Reshaping a minibinder against a Helicobacter nuclease domain

The surface this binder covers combines a helical stretch bearing arginines, a few strands with hydrophobic side chains and their adjoining loop, and another helix near the far end of the chain. It belongs to the Phage-Barnase-EndoU-ColicinE5/D-RelE like nuclease 3 domain-containing protein of Helicobacter ailurogastricus. All structures and binding effects described here are computed predictions, not laboratory measurements.

The target sequence: MVDYLLQFEGGSKKIAIELLEESKAQEWGFKHPTDVRRTIDKSEIIHVLERHGENGTITQARQQPPVTKADIAQYPQYSDEADIKVLGRNDAGEVVISGKQINGHYVVVEQIRKGQNELAFKTMYFERGDLRKNPIFDSAVQEHPKHPSYELGLGRKSDTKMELDSTTTPPISRLKHARDQTSR

The starting binder, 72 residues long: QKLYYEATDDAMDRMIKRLIAATGGNKELAYKALGRVDRRALKEVGNPGDVEKFLAALEEEFREILREVRRR

Predicted complex (target, then binder):
Amino acid sequence: MVDYLLQFEGGSKKIAIELLEESKAQEWGFKHPTDVRRTIDKSEIIHVLERHGENGTITQARQQPPVTKADIAQYPQYSDEADIKVLGRNDAGEVVISGKQINGHYVVVEQIRKGQNELAFKTMYFERGDLRKNPIFDSAVQEHPKHPSYELGLGRKSDTKMELDSTTTPPISRLKHARDQTSR
Amino acid sequence: QKLYYEATDDAMDRMIKRLIAATGGNKELAYKALGRVDRRALKEVGNPGDVEKFLAALEEEFREILREVRRR
Repeated sequence: MVDYLLQFEGGSKKIAIELLEESKAQEWGFKHPTDVRRTIDKSEIIHVLERHGENGTITQARQQPPVTKADIAQYPQYSDEADIKVLGRNDAGEVVISGKQINGHYVVVEQIRKGQNELAFKTMYFERGDLRKNPIFDSAVQEHPKHPSYELGLGRKSDTKMELDSTTTPPISRLKHARDQTSR
Repeated sequence: QKLYYEATDDAMDRMIKRLIAATGGNKELAYKALGRVDRRALKEVGNPGDVEKFLAALEEEFREILREVRRR
């Protein structure tokens, strides 16, 4: 899907990639939870690659592991498999912030667009260190302490089965991309 | 109201363009300088989740580091 979107001329091309599961749509407060579309726009793909891709601004300035096109193509799975999900806020409304501890961690951000009944991809990135020390969660967690999904990752932590390194439970997308790079 | 990544990524993206110009196109020096801006701003504010304070610190550190880069 990523290469398909990138071939279009102009700064924008949006597609719906799936229907959001109704229970998740209800959780995030959509008024019409049976019809919520998960969407991605070319502009956000370009933006992510320019900032967090192999030669991205933030990748280089903060020495982050880079995000690939294949990682972006699998962003719904990254979001759905997260250890932590919280609500945050920006000028456009509420966002869903998802993160998972791997060897380092990842973050996926999706914009809640109630007027369009969409959950729209905003960004994703990898980072070193402890997921819970990522600044994006600090302010968001304080704003929505009672949100049901906020506790999901904590349950895994208390289970001591939480994967602590990439050698035992590597990110699915990284393994798939290593095996499947010829399909880009 | 802005998330941590939205405002800071935008600011750093603008800063790197100016740092590349100031180093005469030396991207390695420019990205190293941007990393210094980021680290100094983080140290100054302590909590980068306070986005407005962190942005102000980024801009302040950027001005100082840009002056240093231009003298070379």

The binder lays its N-terminal tail and first helix across the target, with further contacts from its second helix and a loop. Each variant is made from the working design, the best so far, and compared with it.

We begin with D to E at position 9, in the binder's first helix. The aspartate lies against target R51 and I58 and hydrogen bonds to H52. All told, this variant is predicted to bind more strongly. The glutamate keeps those contacts and adds a salt bridge to R51, probably because its extra methylene brings the carboxylate within reach. Binder Q1 also gains a hydrogen bond to target E143. E9 joins the working design.

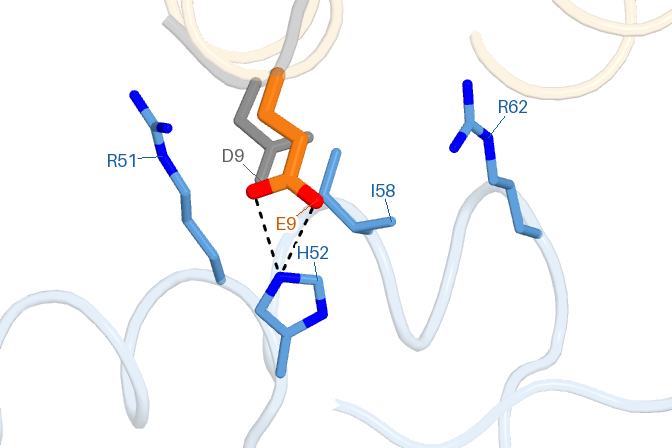
D to E at position 9 beside target R51, H52, I58 and R62, with the old side chain gray, the new one orange and target residues blue. In every panel, a dashed line is a polar contact in that particular model; some don't hold up in repeat predictions, and the text doesn't count them.

Next is I to D at position 16, where the isoleucine of the first helix rests on target T57. My read is a large loss in predicted affinity. The aspartate still meets T57, but I suspect it is costly to shield a charge from water there. Far away, the binder's tail loses contacts with target R89, I97 and E143, while binder E6 gains a salt bridge to K122. I16 stays.

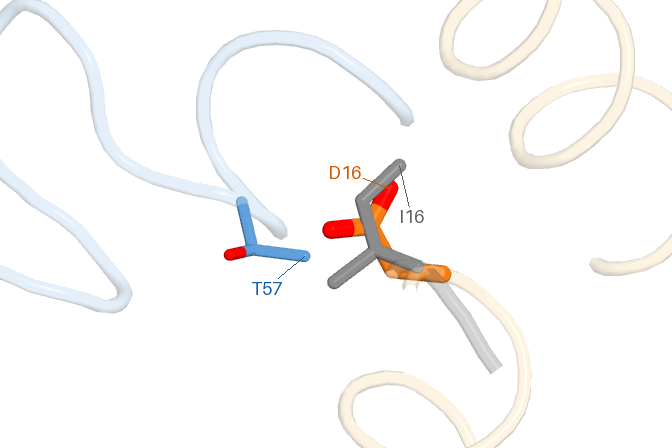
I to D at position 16, with target T57.

In the tail, K to F at position 2 replaces a lysine that only grazes target D91. Adding this change should make binding weaker, by the prediction. The ring finds extensive contact with target N90, V95, I97, V109, K122 and I136, but the binder shifts, and its Q1 loses the backbone hydrogen bond to D91. Rearranging the tail apparently costs more than the new packing repays, so K2 remains.

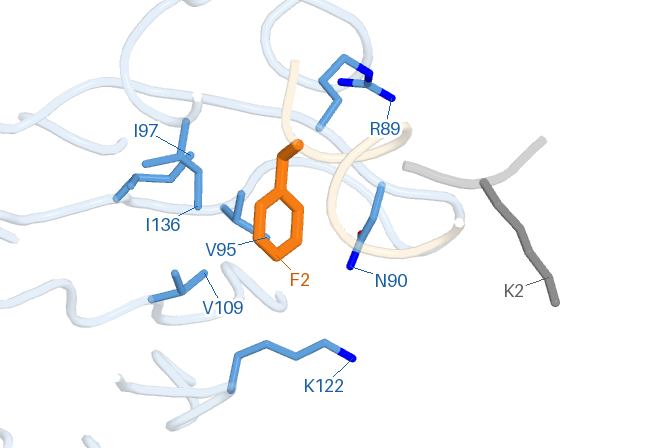
K to F at position 2, with the old binder laid onto the new pose, among target N90, V95, I97, V109, K122 and I136.

Now take D to E at position 13 with L to K at position 42. The aspartate forms a salt bridge with target R51 and a hydrogen bond with T57; the leucine, in the second helix, makes no lasting contact. With both present, predicted binding appears enhanced. E13 keeps both polar interactions and lays its longer chain against R51 and T57. K42 ends up near the similarly charged target R62, so I favor E13 as the cause, though the pair cannot be separated here. Both are carried forward.

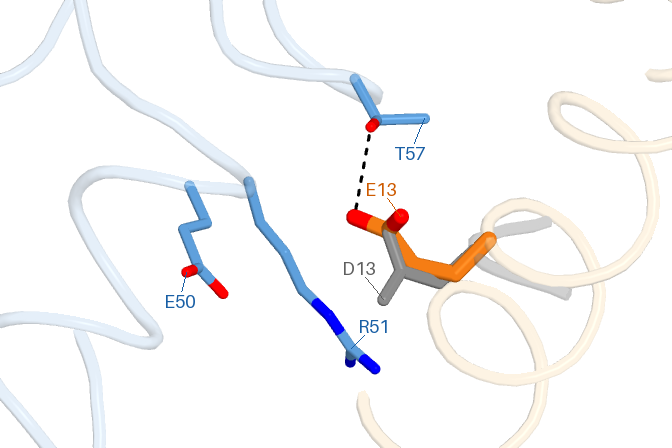
D to E at position 13, with target E50, R51 and T57.

K to R at position 42 alters that lysine near target R62. Overall, the variant is predicted to bind about as before. The arginine likewise puts a positive charge near R62 and finds no partner, so the interface probably sees little difference. The working design keeps K42.

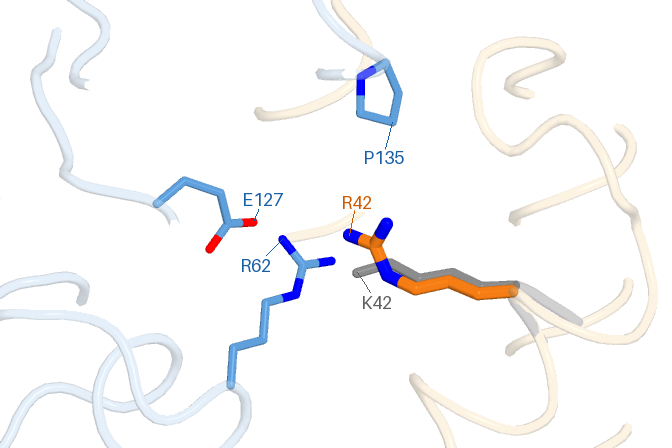
K to R at position 42, with target R62, E127 and P135.

G to S at position 49 changes a loop glycine that brushes target P135, D138, S139 and Q142. I read this as no real difference in computed affinity. The serine settles against D138, while binder Y4 loses its hydrogen bond to target R62. These may offset each other, or neither may matter much. G49 stays.

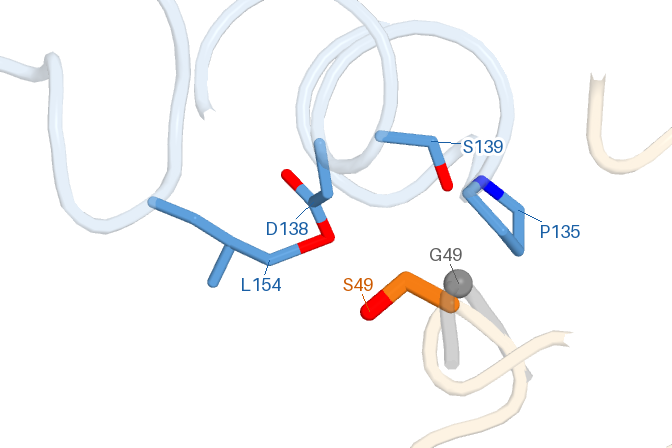
G to S at position 49, with target P135, D138, S139 and L154.

Y to R at position 5 comes with K to R at position 42. The tyrosine, in the first helix, nestles against target V109, T123 and I136, and the lysine is near R62. Adding the pair is expected to make binding much weaker. R5 leaves the tyrosine's patch for target Y125 and a salt bridge with E127, which also brings it near the positive R62. Since R42 alone was neutral, position 5 is the likely culprit: a salt bridge seems a poor trade for aromatic packing. Neither change is kept.

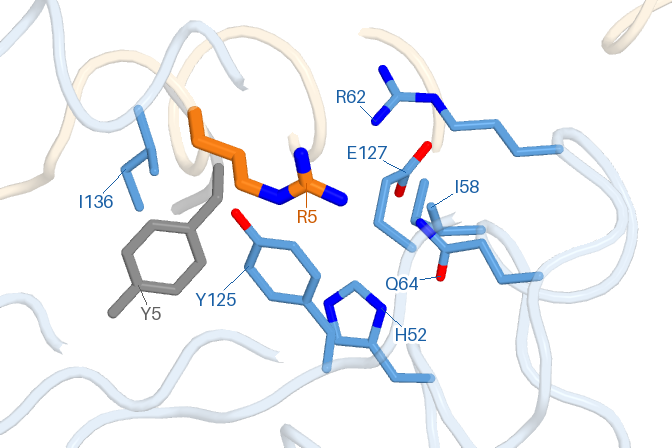
Y to R at position 5, with target residues including R62, Y125, E127 and I136.

E to R at position 9 replaces the glutamate that engages target R51, H52 and I58. In its presence, modelled binding appears greatly diminished. The binder can no longer be placed reliably, so there are no new contacts to trust. The natural inference is that reversing the charge turns attraction to R51 into repulsion. E9 stays.

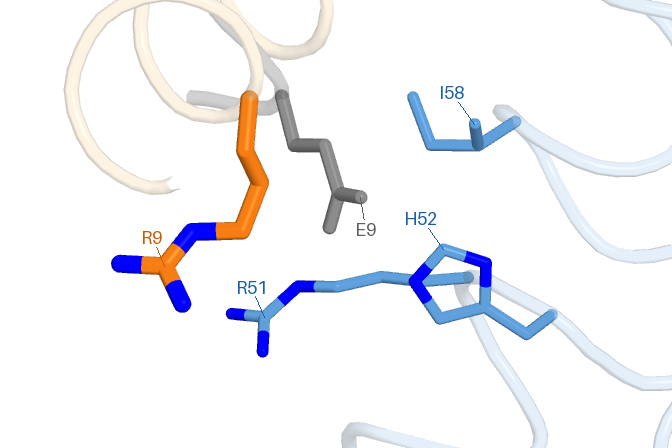
E to R at position 9, with target R51, H52 and I58.

K to M at position 42 again changes the lysine neighboring target R62. All told, the variant is predicted to bind much the same. Methionine removes the charge and makes no persistent contact. With lysine, arginine and methionine all comparable, this position seems to contribute little, which strengthens the case for E13 in the earlier pair. K42 remains.

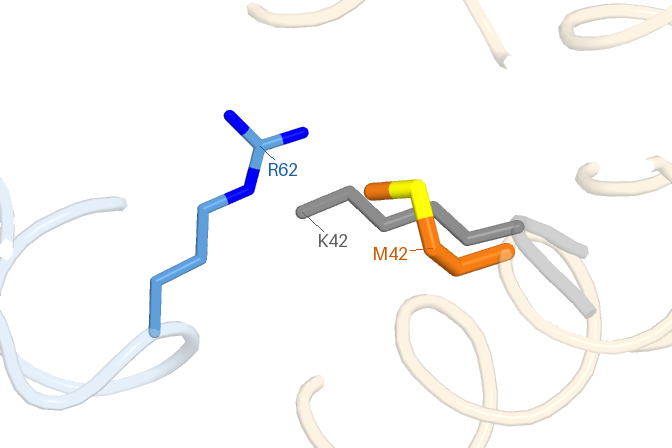
K to M at position 42, with target R62.

E to K at position 9 is paired with D to L at position 50. The glutamate bridges to target R51, whereas the aspartate, in a loop, only skims Q142. My read is a severe loss of predicted affinity. No dependable binding arrangement emerges. Lysine facing R51 could explain this, as arginine did, but the leucine's share is unknown. Both are dropped.

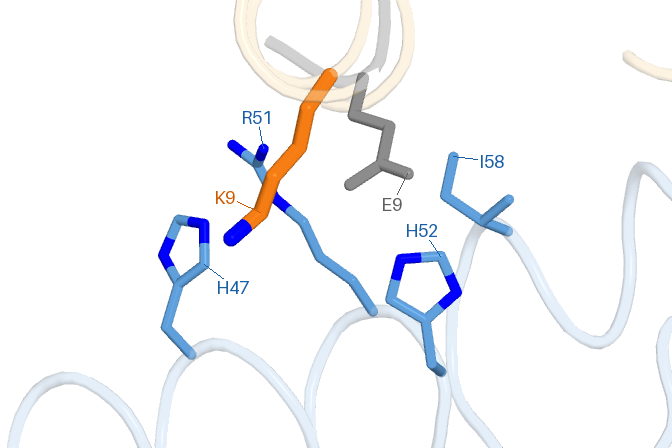
E to K at position 9, with the variant laid onto the earlier design's pose, beside target H47, R51, H52 and I58.

Y to D at position 31 comes with N to F at position 47. The tyrosine, in the second helix, covers target T57 and Q60; the loop asparagine lightly touches D138 and Q142. Together these changes should weaken binding in the prediction. D31 reaches only Q60. F47 meets target P135, but binder P48 loses its own contact there, and binder Y4 parts from target R62 and I136. Uncovering T57 or disturbing the loop could each be responsible. Neither change is adopted.

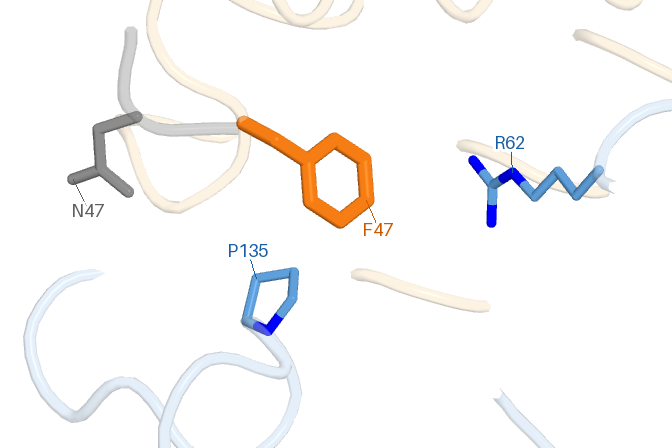
N to F at position 47, with the old binder laid onto the new pose, beside target R62 and P135.

Another variant joins E to K at position 9 with D to T at position 50, replacing the partner of target R51 and the aspartate at the edge of Q142. Here, computed binding appears sharply diminished. Again the binder's placement is too uncertain to interpret. The same result with either leucine or threonine at 50 points toward the shared positive charge at 9. The working design stands.

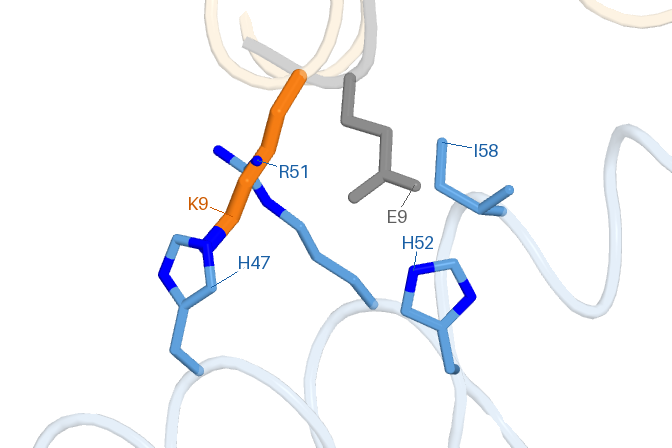
E to K at position 9, with the variant laid onto the earlier design's pose, near target H47, R51, H52 and I58.

L to R at position 3 is combined with K to L at position 42. The tail leucine sits against target R89, V95 and I97, and the lysine near R62. On balance, the variant is predicted to bind far more weakly. R3 makes only glancing contact with target R89, N90 and D91, binder Q1 loses its backbone bond to D91, and L42 has no regular partner. Given the tolerance at 42, I suspect the tail has lost a hydrophobic anchor. Both changes are discarded.

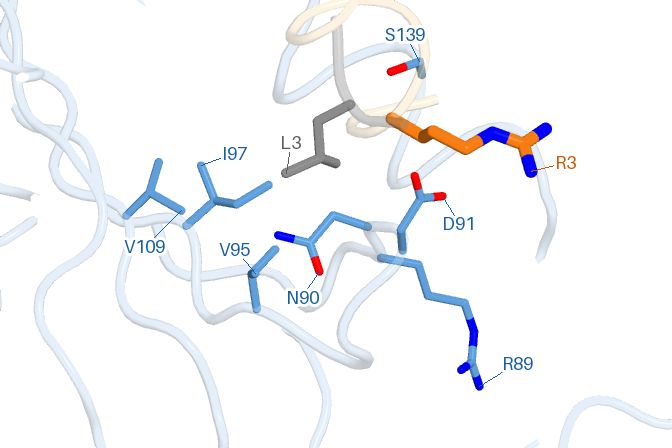
L to R at position 3, with target residues including R89, N90, D91, V95 and I97.

Next come I to A at position 16 and F to V at position 54. The isoleucine leans on target T57, and the phenylalanine, in the third helix, just reaches R62. I read this as a gain in predicted affinity. A16 hardly meets T57 and V54 has no consistent target contact. Meanwhile, binder T8 takes over from Y4 in hydrogen bonding to target R62. Smaller side chains may let the helices settle differently, but the contacts do not really explain the gain or assign it to either change. They do suggest that aspartate's trouble at 16 was not simply its smaller size. Both enter the working design.

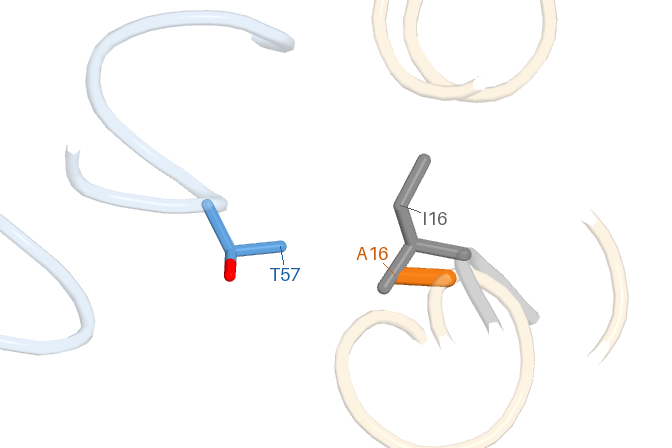
I to A at position 16, with target T57.

L to D at position 3 comes with E to Q at position 6. The leucine contacts target V95 and I97, while the glutamate lies against N90 and hydrogen bonds to it. Adding both is expected to make binding much weaker. The binder shifts, leaving D3 grazing target P135 and Q6 grazing N90 and I136. Binder Y5 loses target V109 and T123, and the backbone bond from Q1 goes too. As with arginine, a charge at 3 seems ill suited to the hydrophobic strands, though Q6 may contribute. Neither is retained.

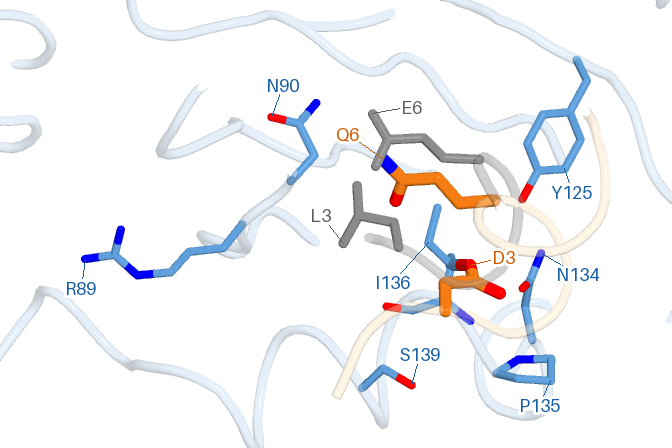
L to D at position 3 and E to Q at position 6, with target residues including R89, N90, P135 and I136.

Y to M at position 5 is paired with E to T at position 6. The tyrosine contacts target V109, T123 and I136, and the glutamate holds N90. With these changes, predicted binding appears diminished. M5 keeps T123 and I136 but trades V109 for Y125, and T6 lets go of N90. Binder L3 slides from target V95 and I97 to I136, and Q1 loses its backbone bond. Either change could be loosening the tail, so Y5 and E6 stay.

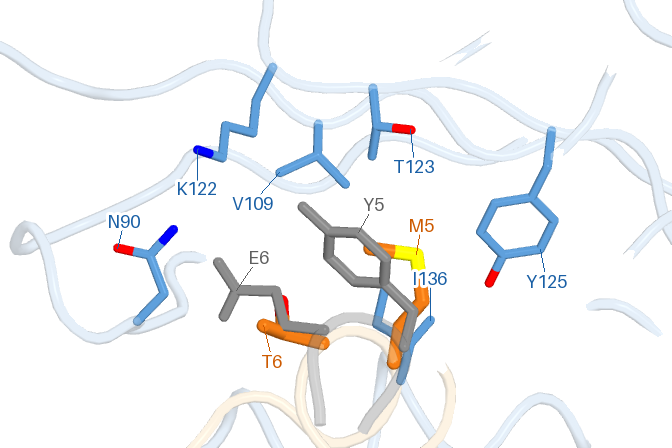
Y to M at position 5 and E to T at position 6, with target N90, V109, K122, T123, Y125 and I136.

E to G at position 13 comes with G to L at position 35. The glutamate engages target R51 and T57, while the glycine, in the second helix, is barely in reach of A61. All told, the variant is predicted to bind much more weakly. G13 gives up the salt bridge and hydrogen bond, and glycine also tends to destabilize helices. L35 gains contact with target A61 and Q63, and binder R39 bonds to Q63, but binder T8 loses target R62. I suspect position 13 most, although the leucine may also nudge the binder. Both are set aside.

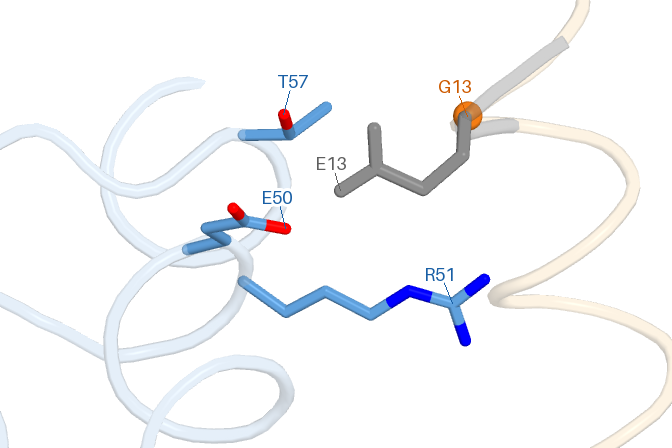
E to G at position 13, with target E50, R51 and T57.

E to Q at position 6 is combined with T to S at position 8, changing residues that hydrogen bond to target N90 and R62, respectively. My read is a loss in modelled affinity. S8 preserves the bond to R62, but Q6 only brushes N90, and binder Q1 again loses its backbone bond to D91. That points toward position 6, without proving it. The milder loss here also suggests that D3 added to the damage when it accompanied Q6. Neither change is kept.

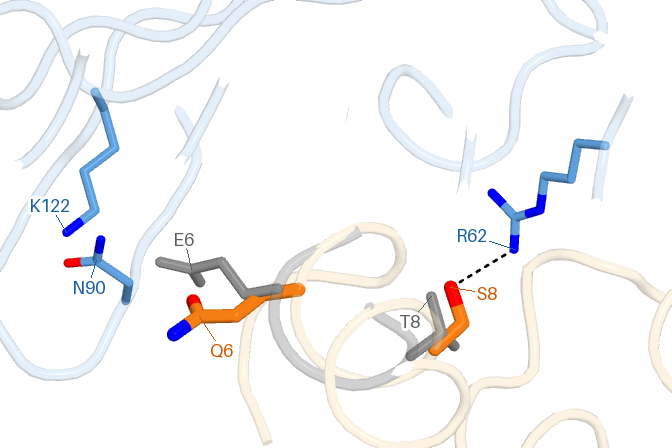
E to Q at position 6 and T to S at position 8, with target R62, N90 and K122.

The best design overall carries D to E at positions 9 and 13, I to A at 16, L to K at 42 and F to V at 54. It is predicted to bind far better than the start, with a confidently modelled interface.

Its sequence: QKLYYEATEDAMERMAKRLIAATGGNKELAYKALGRVDRRAKKEVGNPGDVEKVLAALEEEFREILREVRRR

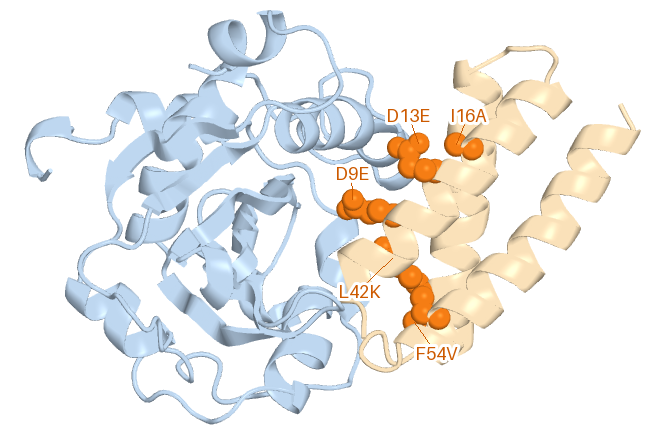
The whole final complex, with the target pale blue, the binder pale orange and the side chains that differ from the start as orange spheres.

What the predictions favor against this target is an acidic first helix facing R51, with glutamates at binder positions 9 and 13, long enough to both pack and form salt bridges, alongside D10. At the tail end they favor leucine at 3 against target V95 and I97, tyrosine at 5 against V109, T123 and I136, and glutamate at 6 against N90, an arrangement that preserves the backbone bond from binder Q1 to target D91. Binder T8 and D38 provide polar partners for target R62, and binder Y31 covers target T57 and Q60, though these roles are less well tested.

Binder position 42 is permissive, 49 accepts serine, and small nonpolar residues at 16 and 54 do well together. The predictions argue against a positive charge at 9, aspartate at 16 and, from paired changes, charges at 3 or 5 and glycine at 13. They also disfavor a bulky ring at 2, where new contacts come at the price of displacing the tail.